Client: Which surface of the target, a DUF2442 domain-containing protein from Runella, does my nanobody cover?
The target sequence is: MTQLQGYIGIQPTIKKIGFTSGGKMSVEFLDGRKIVTPLNRFPSIEKLSAQQRKAWQIIDGIMFSFVDCDEVYHISQLLGKDEFEK
The starting binder is: EVQLVESGGGLVQAGGSLRLSCAASGFTISNAIAYWYRQAPGKEREWVAAIFRSGNTIYADSVKGRFTISRDNSKNTVYLQMNSLKPEDTAVYYCNVAERISAGGREEYWGQGTQVTVSS

Predicted complex (target, then binder):
């Protein structure tokens, strides 16, 4: 029998947005998970200054934006799936 | 001191319309992203709409095509036009704004909310 593990059925909820010393974006979740991603596929975030990057906002726990950015980003964009759950 | 005051809520029949206002004082609304959220009894607060500094707008799927967020910079006010209202739209509606601060980071402000009740 294969034992089920992981986060199946657990809603990922964003806690905070950060940026590493290597210039990557980190998305930390309330459950302790982090996704760290390069910014080359997020040019609207990549062009933000260090100060602008600090002004993030979380929307419904599953989306985020920046005050100086005209876009909303969904957590599914971090892993390449169009949606996690509706 | 920053204040957000929502108004325009009330009781309306299903299919009706309401226009909510969020009047800001103590800062300039055009420098901020503005949001509307709502919270029904026993449920978590959920996002409804956003208007970006550019004036671009985005909506939750549940209200798309029925609700319109807008901003009048001369009155320092954000609006939510709600058409074709349904009983499931019944909630307290909250205005939320966020602006970047010069020291880095953001300031976030919430209004006290305005009740919207849609009867069938």
């Amino acid at each position: 029998m294969t034992q089920l593990q992981g986060y199946i059925g657990i809603q990922p909820t964003i806690k905070k947005i950060g940026f590493t010393s290597g210039g990557k974006m980190s998305v930390e979740f309330l459950d302790g998970r982090k996704i760290v991603t390069p910014l080359n596929r997020f040019p609207s975030i990549e062009k933000l200054s260090a100060q602008q990057r600090k002004a993030w906002q979380i929307i419904d726990g599953i989306m985020f934006s920046f005050v100086d950015c005209d876009e909303v980003y969904h957590i599914s964009q971090l892993l390449g799936k169009d949606e996690f759950e509706k | 001191e920053v204040q957000l005051v929502e108004s325009g809520g009330g009781l309306v029949q299903a299919g009706g319309s309401l226009r909510l206002s969020c009047a800001a004082s103590g800062f300039t609304i055009s420098n901020a992203i503005a949001y509307w959220y709502r919270q029904a009894p026993g449920k978590e607060r959920e996002w409804v709409a956003a208007i970006f500094r550019s004036g671009n707008t985005i909506y939750a799927d549940s209200v798309k095509g029925r609700f319109t967020i807008s901003r009048d910079n001369s009155k320092n006010t954000v609006y939510l036009q709600m058409n074709s209202l349904k009983p499931e739209d019944t909630a307290v509606y909250y205005c939320n704004v966020a602006e970047r601060i010069s020291a880095g980071g953001r300031e976030e402000y919430w209004g006290q909310g305005t009740q919207v009740t849609v009867s069938s």

Consultant: It covers the end of a helix, neighbouring strands and an acidic loop. Every structure and outcome here is a computational prediction, with no assay behind it. Numbering is sequential along each chain, rather than by an antibody scheme.

The binder's CDR1 lies against the target's Gln57, Ile59 and Val67, and its framework Trp47 meets Ile59, Asp60 and Met63. CDR2 faces the target from Val67 to Val72, while CDR3 reaches across to Gln51, Gln52 and Ala55.

Client: After F52Y in CDR2, does the binder hold the target more or less avidly?

Consultant: Less avidly, the prediction suggests. The binder's Phe52 rests against the target's Asp70, Glu71 and Val72, whereas the tyrosine variant has no reliable placement. The added hydroxyl may be hard to accommodate there.

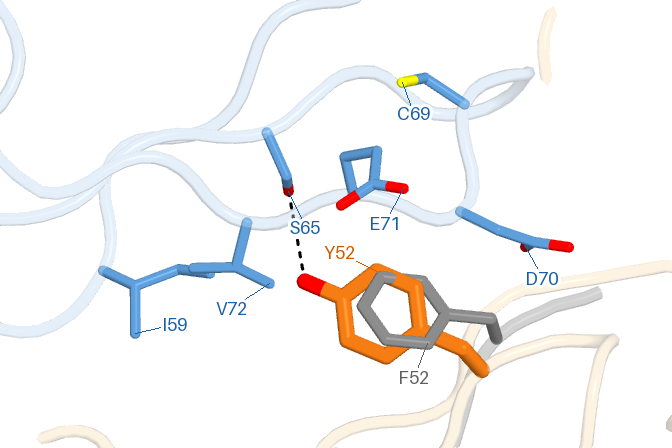
F52Y near the target's Asp70, Glu71 and Val72, with the old side chain gray, the new one orange and target residues blue. In every panel, a dashed line is a polar contact in that particular model; the discussion ignores those that don't recur across predictions.

Client: Are G104E and R106E together, both in CDR3, neutral for binding?

Consultant: No, they are predicted to be detrimental. The binder's Gly104 hydrogen-bonds through its backbone to the target's Gln51. Its Arg106 lies along the target's Ala55, Trp56 and Gln57, bonding to the Trp56 backbone. The double variant's position is uncertain. Extra negative charge may suit this partly acidic surface poorly, but neither change can be blamed separately.

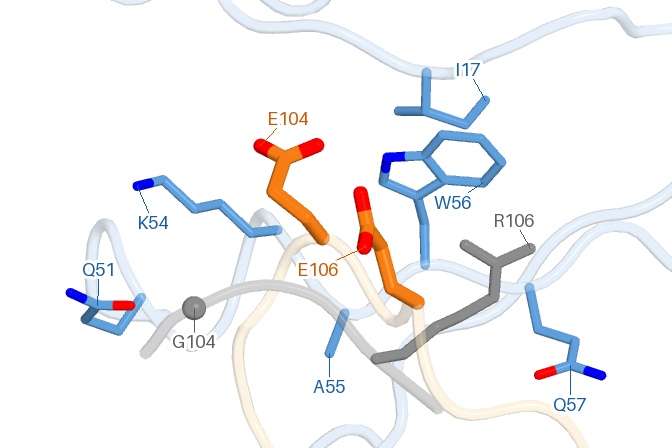
G104E and R106E overlaid on the earlier pose, near the target's Gln51, Ala55, Trp56 and Gln57.

Client: With N96D, at the base of CDR3, does the binder become less sticky?

Consultant: Yes, less sticky in the model. The binder's Asn96 only grazes the target's Gln57, yet with aspartate no dependable complex emerges. So faint a contact does not explain the decline.

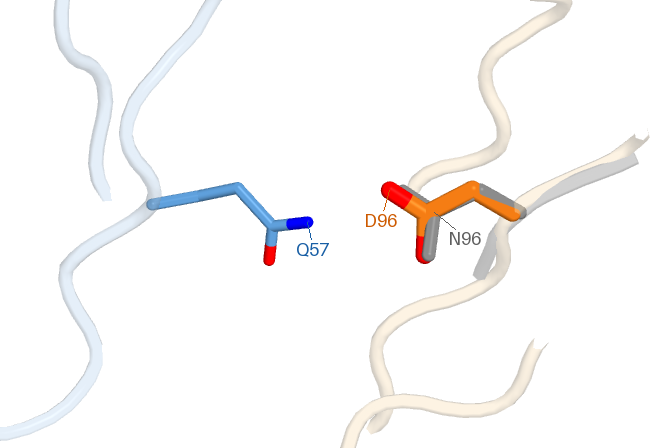
N96D overlaid on the earlier pose, beside the target's Gln57.

Client: What would you anticipate from R53S in CDR2?

Consultant: A predicted decline. The binder's Arg53 leans on the target's Val67 and forms a salt bridge with Asp68. Serine is short and uncharged, so it probably cannot replace that pairing, and the variant's docking is unclear.

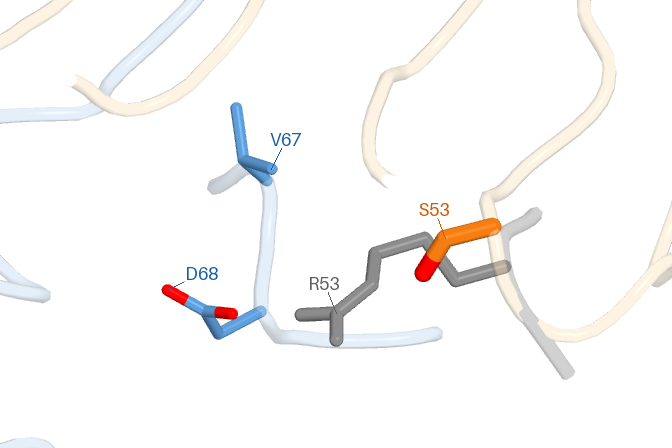
R53S beside the target's Val67 and Asp68.

Client: Would you rate F52K as positive, negative or null for affinity?

Consultant: Negative, by the prediction. A lysine might seem a natural partner for the target's Asp70 and Glu71, but it yields no trustworthy arrangement. The binder's Phe52 presumably supplies a nonpolar surface that a charged tip cannot replace.

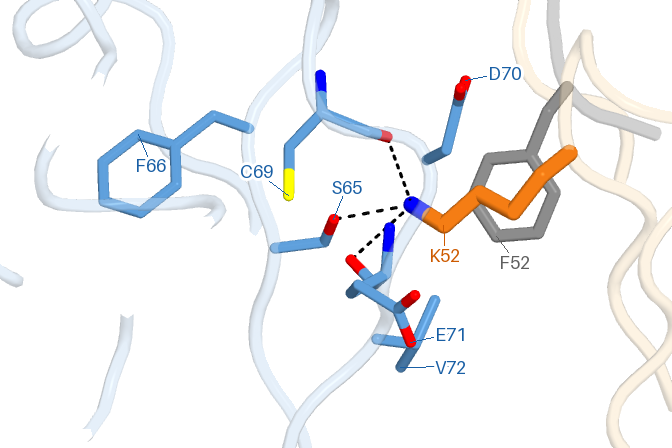
F52K near the target's Asp70, Glu71 and Val72.

Client: Does N96R make binding more or less avid?

Consultant: Less avid, the model suggests. Arginine replaces the binder's Asn96, at the fringe of the target's Gln57, and leaves the binding geometry unresolved. Since both charges fare badly, this position may need a small neutral residue, perhaps to support CDR3.

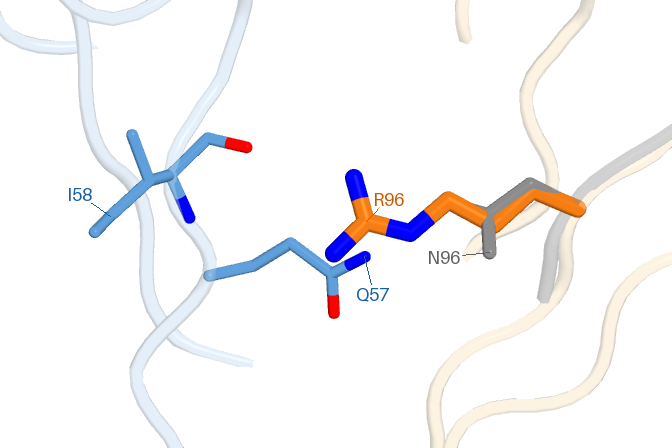
N96R overlaid on the earlier pose, near the target's Gln57 and Ile58.

Client: Is R100Y, in CDR3, a neutral change?

Consultant: No, it is expected to hurt binding. The binder's Arg100 stretches across the target's Gln52, Ala55, Val67 and Asp68, making another salt bridge to Asp68. Tyrosine keeps bulk but gives up the charge, which may be why no convincing fit appears.

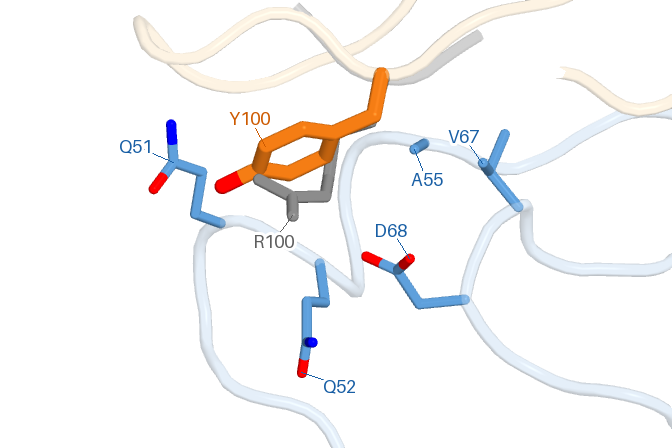
R100Y among the target's Gln52, Ala55, Val67 and Asp68.

Client: Does I33V, in CDR1, leave the binder less sticky?

Consultant: No, it is predicted to become stickier. The binder's Val33 sits against the target's Val67 just as isoleucine does. Meanwhile its Phe52 loses touch with the target's Val72, and its Arg53 with Val67. The smaller side chain may let the loops settle more comfortably, though the contacts alone do not explain the gain. I33V enters the working design.

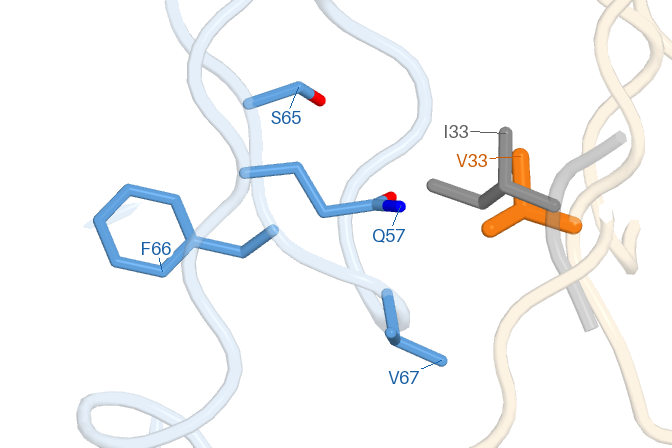
I33V near the target's Gln57, Ser65 and Val67.

Client: What do you expect from F52N on that background?

Consultant: A large decline in predicted binding. The binder's Phe52 now covers the target's Cys69, Asp70 and Glu71, and the asparagine variant cannot be placed with confidence. A small polar amide probably offers too little surface for that packing.

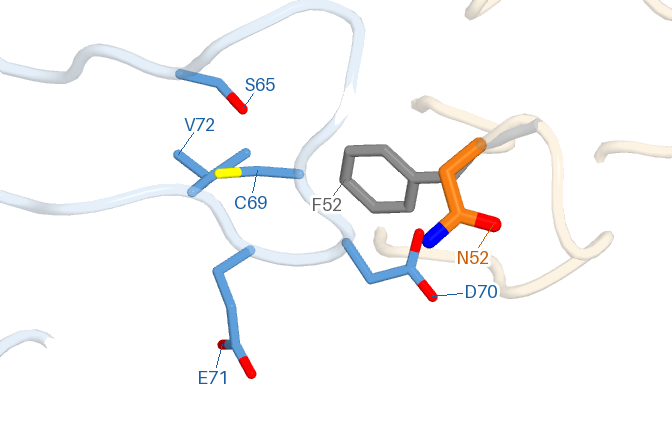
F52N overlaid on the earlier pose, near the target's Cys69, Asp70 and Glu71.

Client: How does R106A rate for affinity?

Consultant: Positive, according to the model. Of the contacts the binder's Arg106 makes with the target's Ala55, Trp56 and Gln57, alanine keeps only Ala55. The hydrogen bond to the Trp56 backbone goes, as does one between the binder's Tyr35 and the target's Gln57. Perhaps immobilizing a long, flexible arginine costs more than its contacts repay. The working design takes R106A.

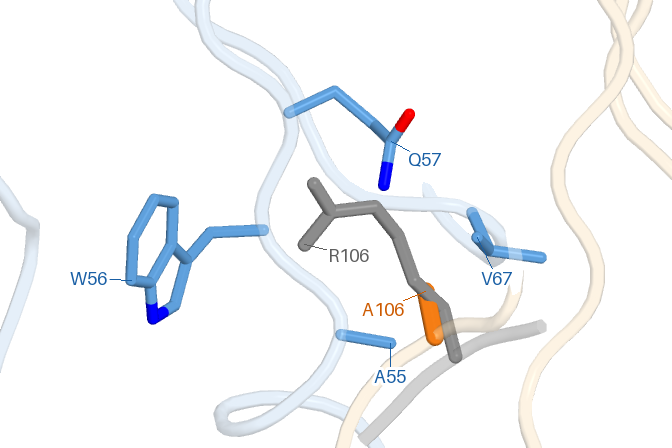
R106A beside the target's Ala55, Trp56 and Gln57.

Client: After E108D in CDR3, is binding more or less avid?

Consultant: Apparently neither; predicted binding is about the same. The binder's Glu108 just brushes the target's Gln57, and the shorter aspartate has no lasting contact, so there seems little to lose. Glutamate stays.

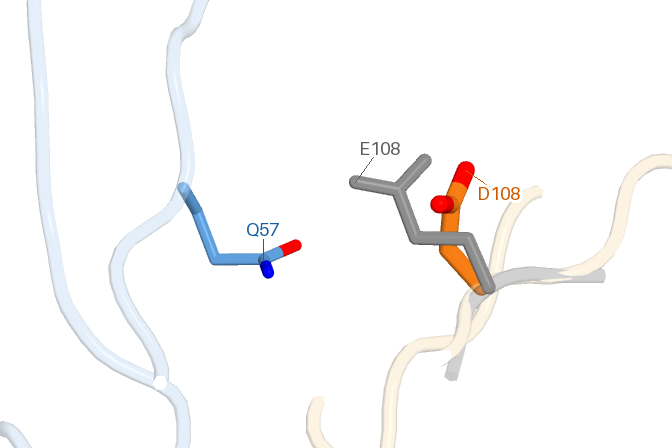
E108D near the target's Gln57.

Client: Is the combination of R53K and E108N neutral?

Consultant: No, it is predicted to be beneficial. The binder's Lys53 keeps the salt bridge to the target's Asp68 and restores packing against Val67. Its Asn108 hydrogen-bonds to the target's Gln57, which glutamate hardly reaches, and removes a negative charge. Either change could be responsible, and both join the working design.

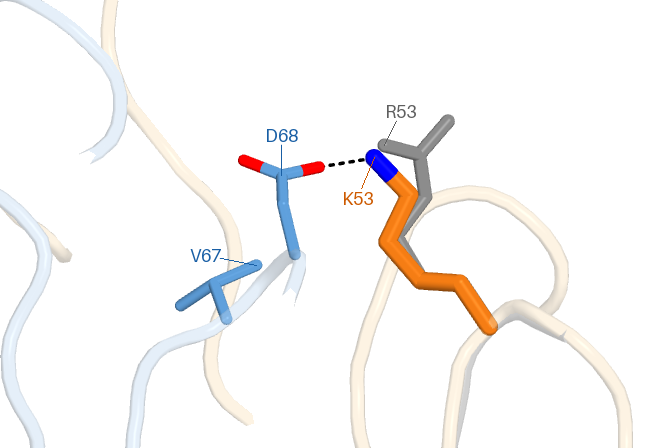
R53K, one of the paired changes, beside the target's Val67 and Asp68.

Client: With F52M, does the binder lose stickiness?

Consultant: No, it is about equally sticky in the model. The binder's Met52 keeps contact with the target's Asp70 but gives up Cys69 and Glu71. The target's Gln57 also switches hydrogen-bond partner from the binder's Asn108 to Tyr35. Set beside tyrosine, lysine and asparagine, this suggests that a sizeable nonpolar side chain matters more than a ring. The working design retains phenylalanine.

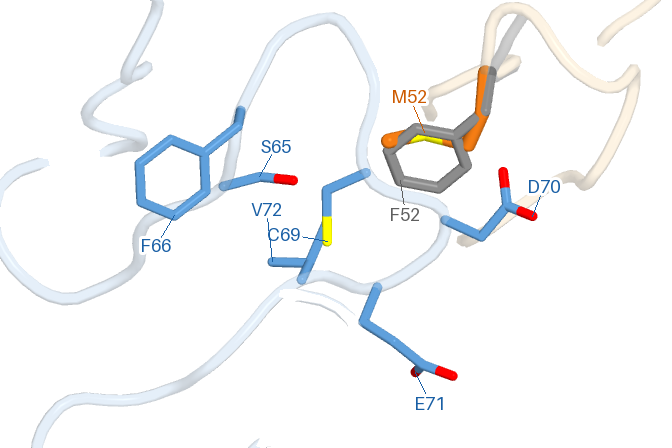
F52M near the target's Cys69, Asp70 and Glu71.

Client: What outcome would you anticipate for N108Y?

Consultant: A steep predicted decline. The binder's Asn108 hydrogen-bonds to the target's Gln57, whereas tyrosine lies against Gln57 and bonds to the Trp56 backbone. Those contacts look reasonable and do not account for the drop, though the bulky ring might strain CDR3.

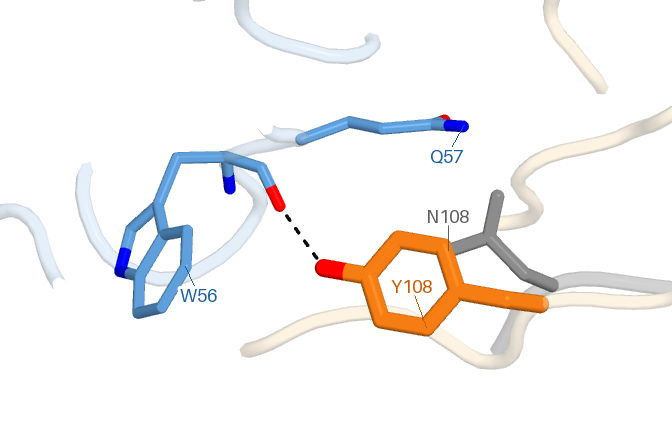
N108Y beside the target's Trp56 and Gln57.

Client: Are A98E and G104Y together, both in CDR3, positive, negative or null?

Consultant: Strongly negative for predicted affinity. The binder's Ala98 skims the target's Gln57 and Val67, and its Gly104 skims Gln51 and Lys54. With both enlarged, the model finds no credible way to seat the binder. Glutamate might crowd the interface, or losing glycine might stiffen the loop; this variant cannot separate the two.

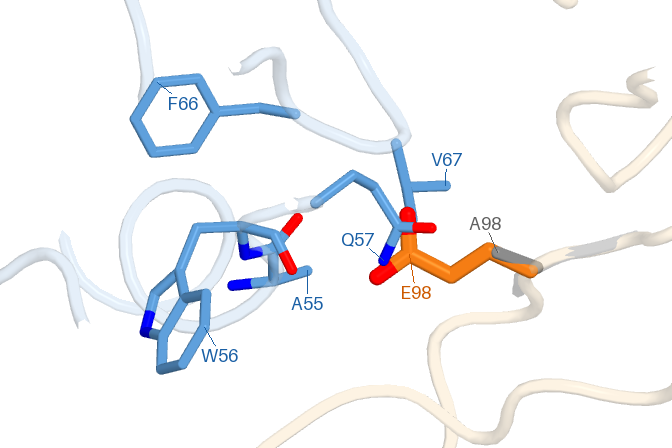
A98E, one of the paired changes, overlaid on the earlier pose near the target's Gln57 and Val67.

Client: Does N56S, in CDR2, raise or lower avidity?

Consultant: Neither, it seems; computed binding hardly moves. The binder's Asn56 hydrogen-bonds to the backbone of the target's Asp70, while serine scarcely reaches that residue. The bond therefore looks dispensable, though asparagine remains in the working design.

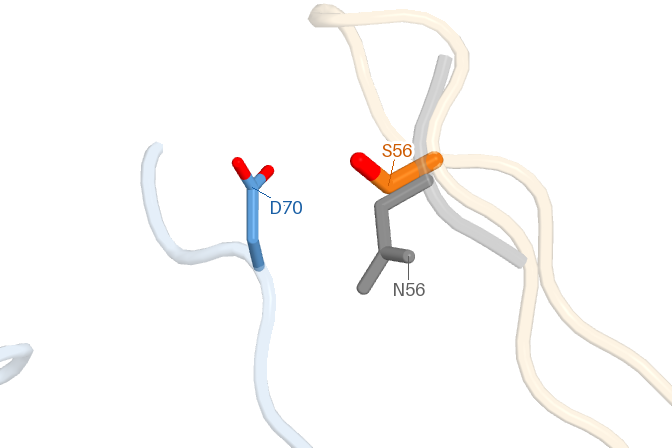
N56S beside the target's Asp70.

Client: Is Y35P, in CDR1, neutral for binding?

Consultant: No, it is predicted to be very detrimental. The binder's Tyr35 packs against the target's Gln57 and Ile59, which proline barely reaches. The interface rearranges too. The binder's Val33 moves from the target's Val67 to Val72, and its Phe52 leaves Cys69 and Asp70. New contacts from the binder's Tyr37 and Trp47 to the target's Asp60 apparently cannot compensate. Besides losing the aromatic ring, the binder may suffer a backbone distortion from proline.

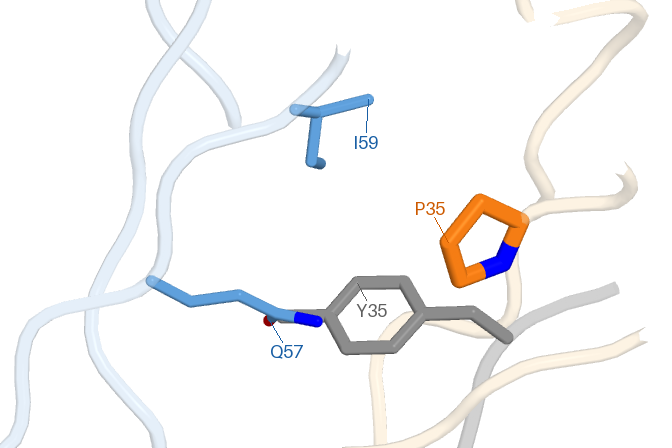
Y35P near the target's Gln57 and Ile59.

Client: Does Y35V make the binder less sticky?

Consultant: Yes, far less sticky in the prediction, with no well-defined complex. Valine is hydrophobic and comfortable in a strand, but much shorter than tyrosine. Taken with proline, it suggests that the binder needs a large side chain here to cover the target's Gln57 and Ile59.

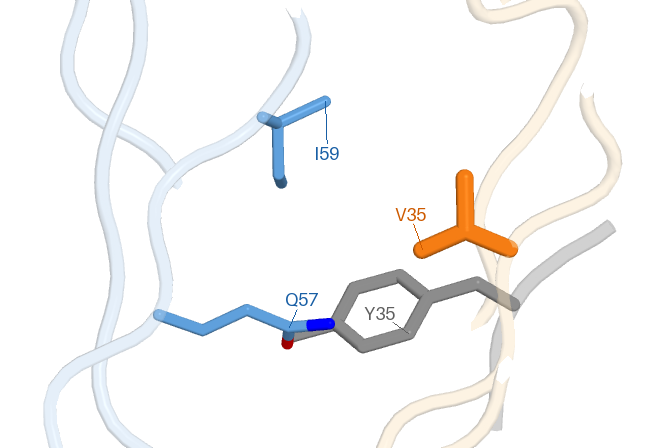
Y35V near the target's Gln57 and Ile59.

Client: What would you expect from S54N in CDR2 combined with R100N?

Consultant: A decline in predicted binding. The binder's Ser54 hydrogen-bonds to the target's Asp70, which asparagine only grazes. The binder's Asn100 trades the salt bridge with the target's Asp68 for a hydrogen bond, and touches Val67 instead of Gln52 and Ala55.

Elsewhere, the binder's Phe52 loses the target's Cys69 and Asp70, and its Trp47 swaps a backbone bond to Asp60 for packing. Its Tyr35 gains a bond to the target's Gln57, and its Ile58 meets Met63. Weaker engagement of the acidic loop is a plausible cause, but the two changes cannot be judged separately.

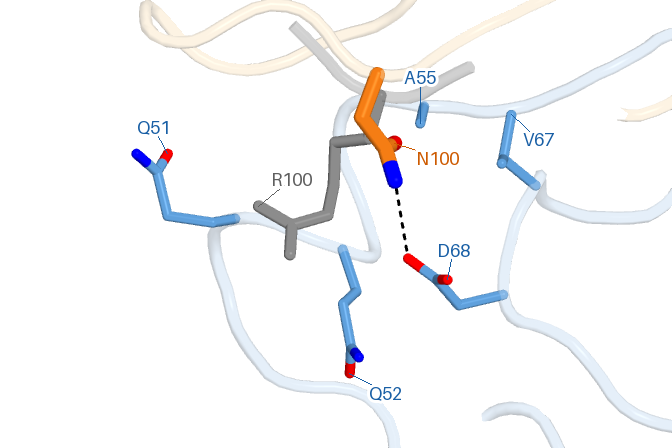
R100N, one of the paired changes, among the target's Gln52, Ala55, Val67 and Asp68.

Client: Which design comes out best overall?

Consultant: The working design carrying I33V, R53K, R106A and E108N. Its predicted binding is far better than that of the starting binder, and its interface is modelled with confidence.
Its sequence is: EVQLVESGGGLVQAGGSLRLSCAASGFTISNAVAYWYRQAPGKEREWVAAIFKSGNTIYADSVKGRFTISRDNSKNTVYLQMNSLKPEDTAVYYCNVAERISAGGAENYWGQGTQVTVSS

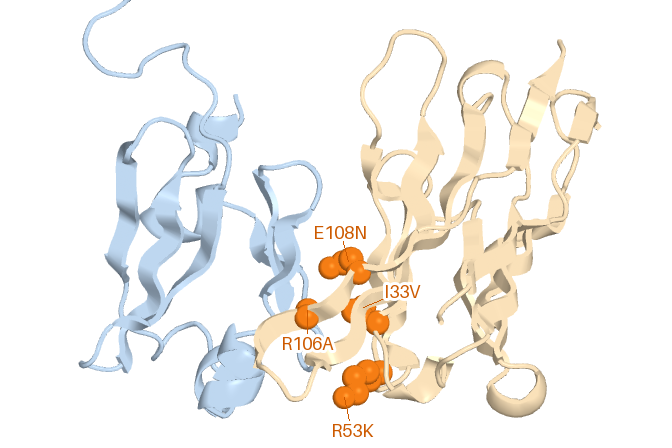
The whole final complex, with the target pale blue, the binder pale orange and side chains that differ from the start as orange spheres.

Client: So what does this target want from a binder?

Consultant: The predictions favor positive side chains at binder positions 53 and 100, both paired with the target's Asp68. Position 52 suits a substantial nonpolar residue, phenylalanine or methionine, against the loop around the target's Asp70. Position 35 favors the large ring of tyrosine over the target's Gln57 and Ile59. The binder's Trp47, Ser54 and Ile58 also line the interface, although none is changed on its own.

Around these anchors, the predictions favor compact residues: valine at binder position 33 against the target's Val67, and alanine at 106 against Ala55. Asparagine at 108 fits beside the target's Gln57, though its benefit appears only alongside R53K. Binder position 56 tolerates serine.

They argue against polar or charged groups at binder position 52, either charge at 96, small residues at 35, tyrosine at 108, and giving up the positive charge at 53 or 100. The paired changes that replace Gly104 and add glutamate to CDR3 are also disfavored.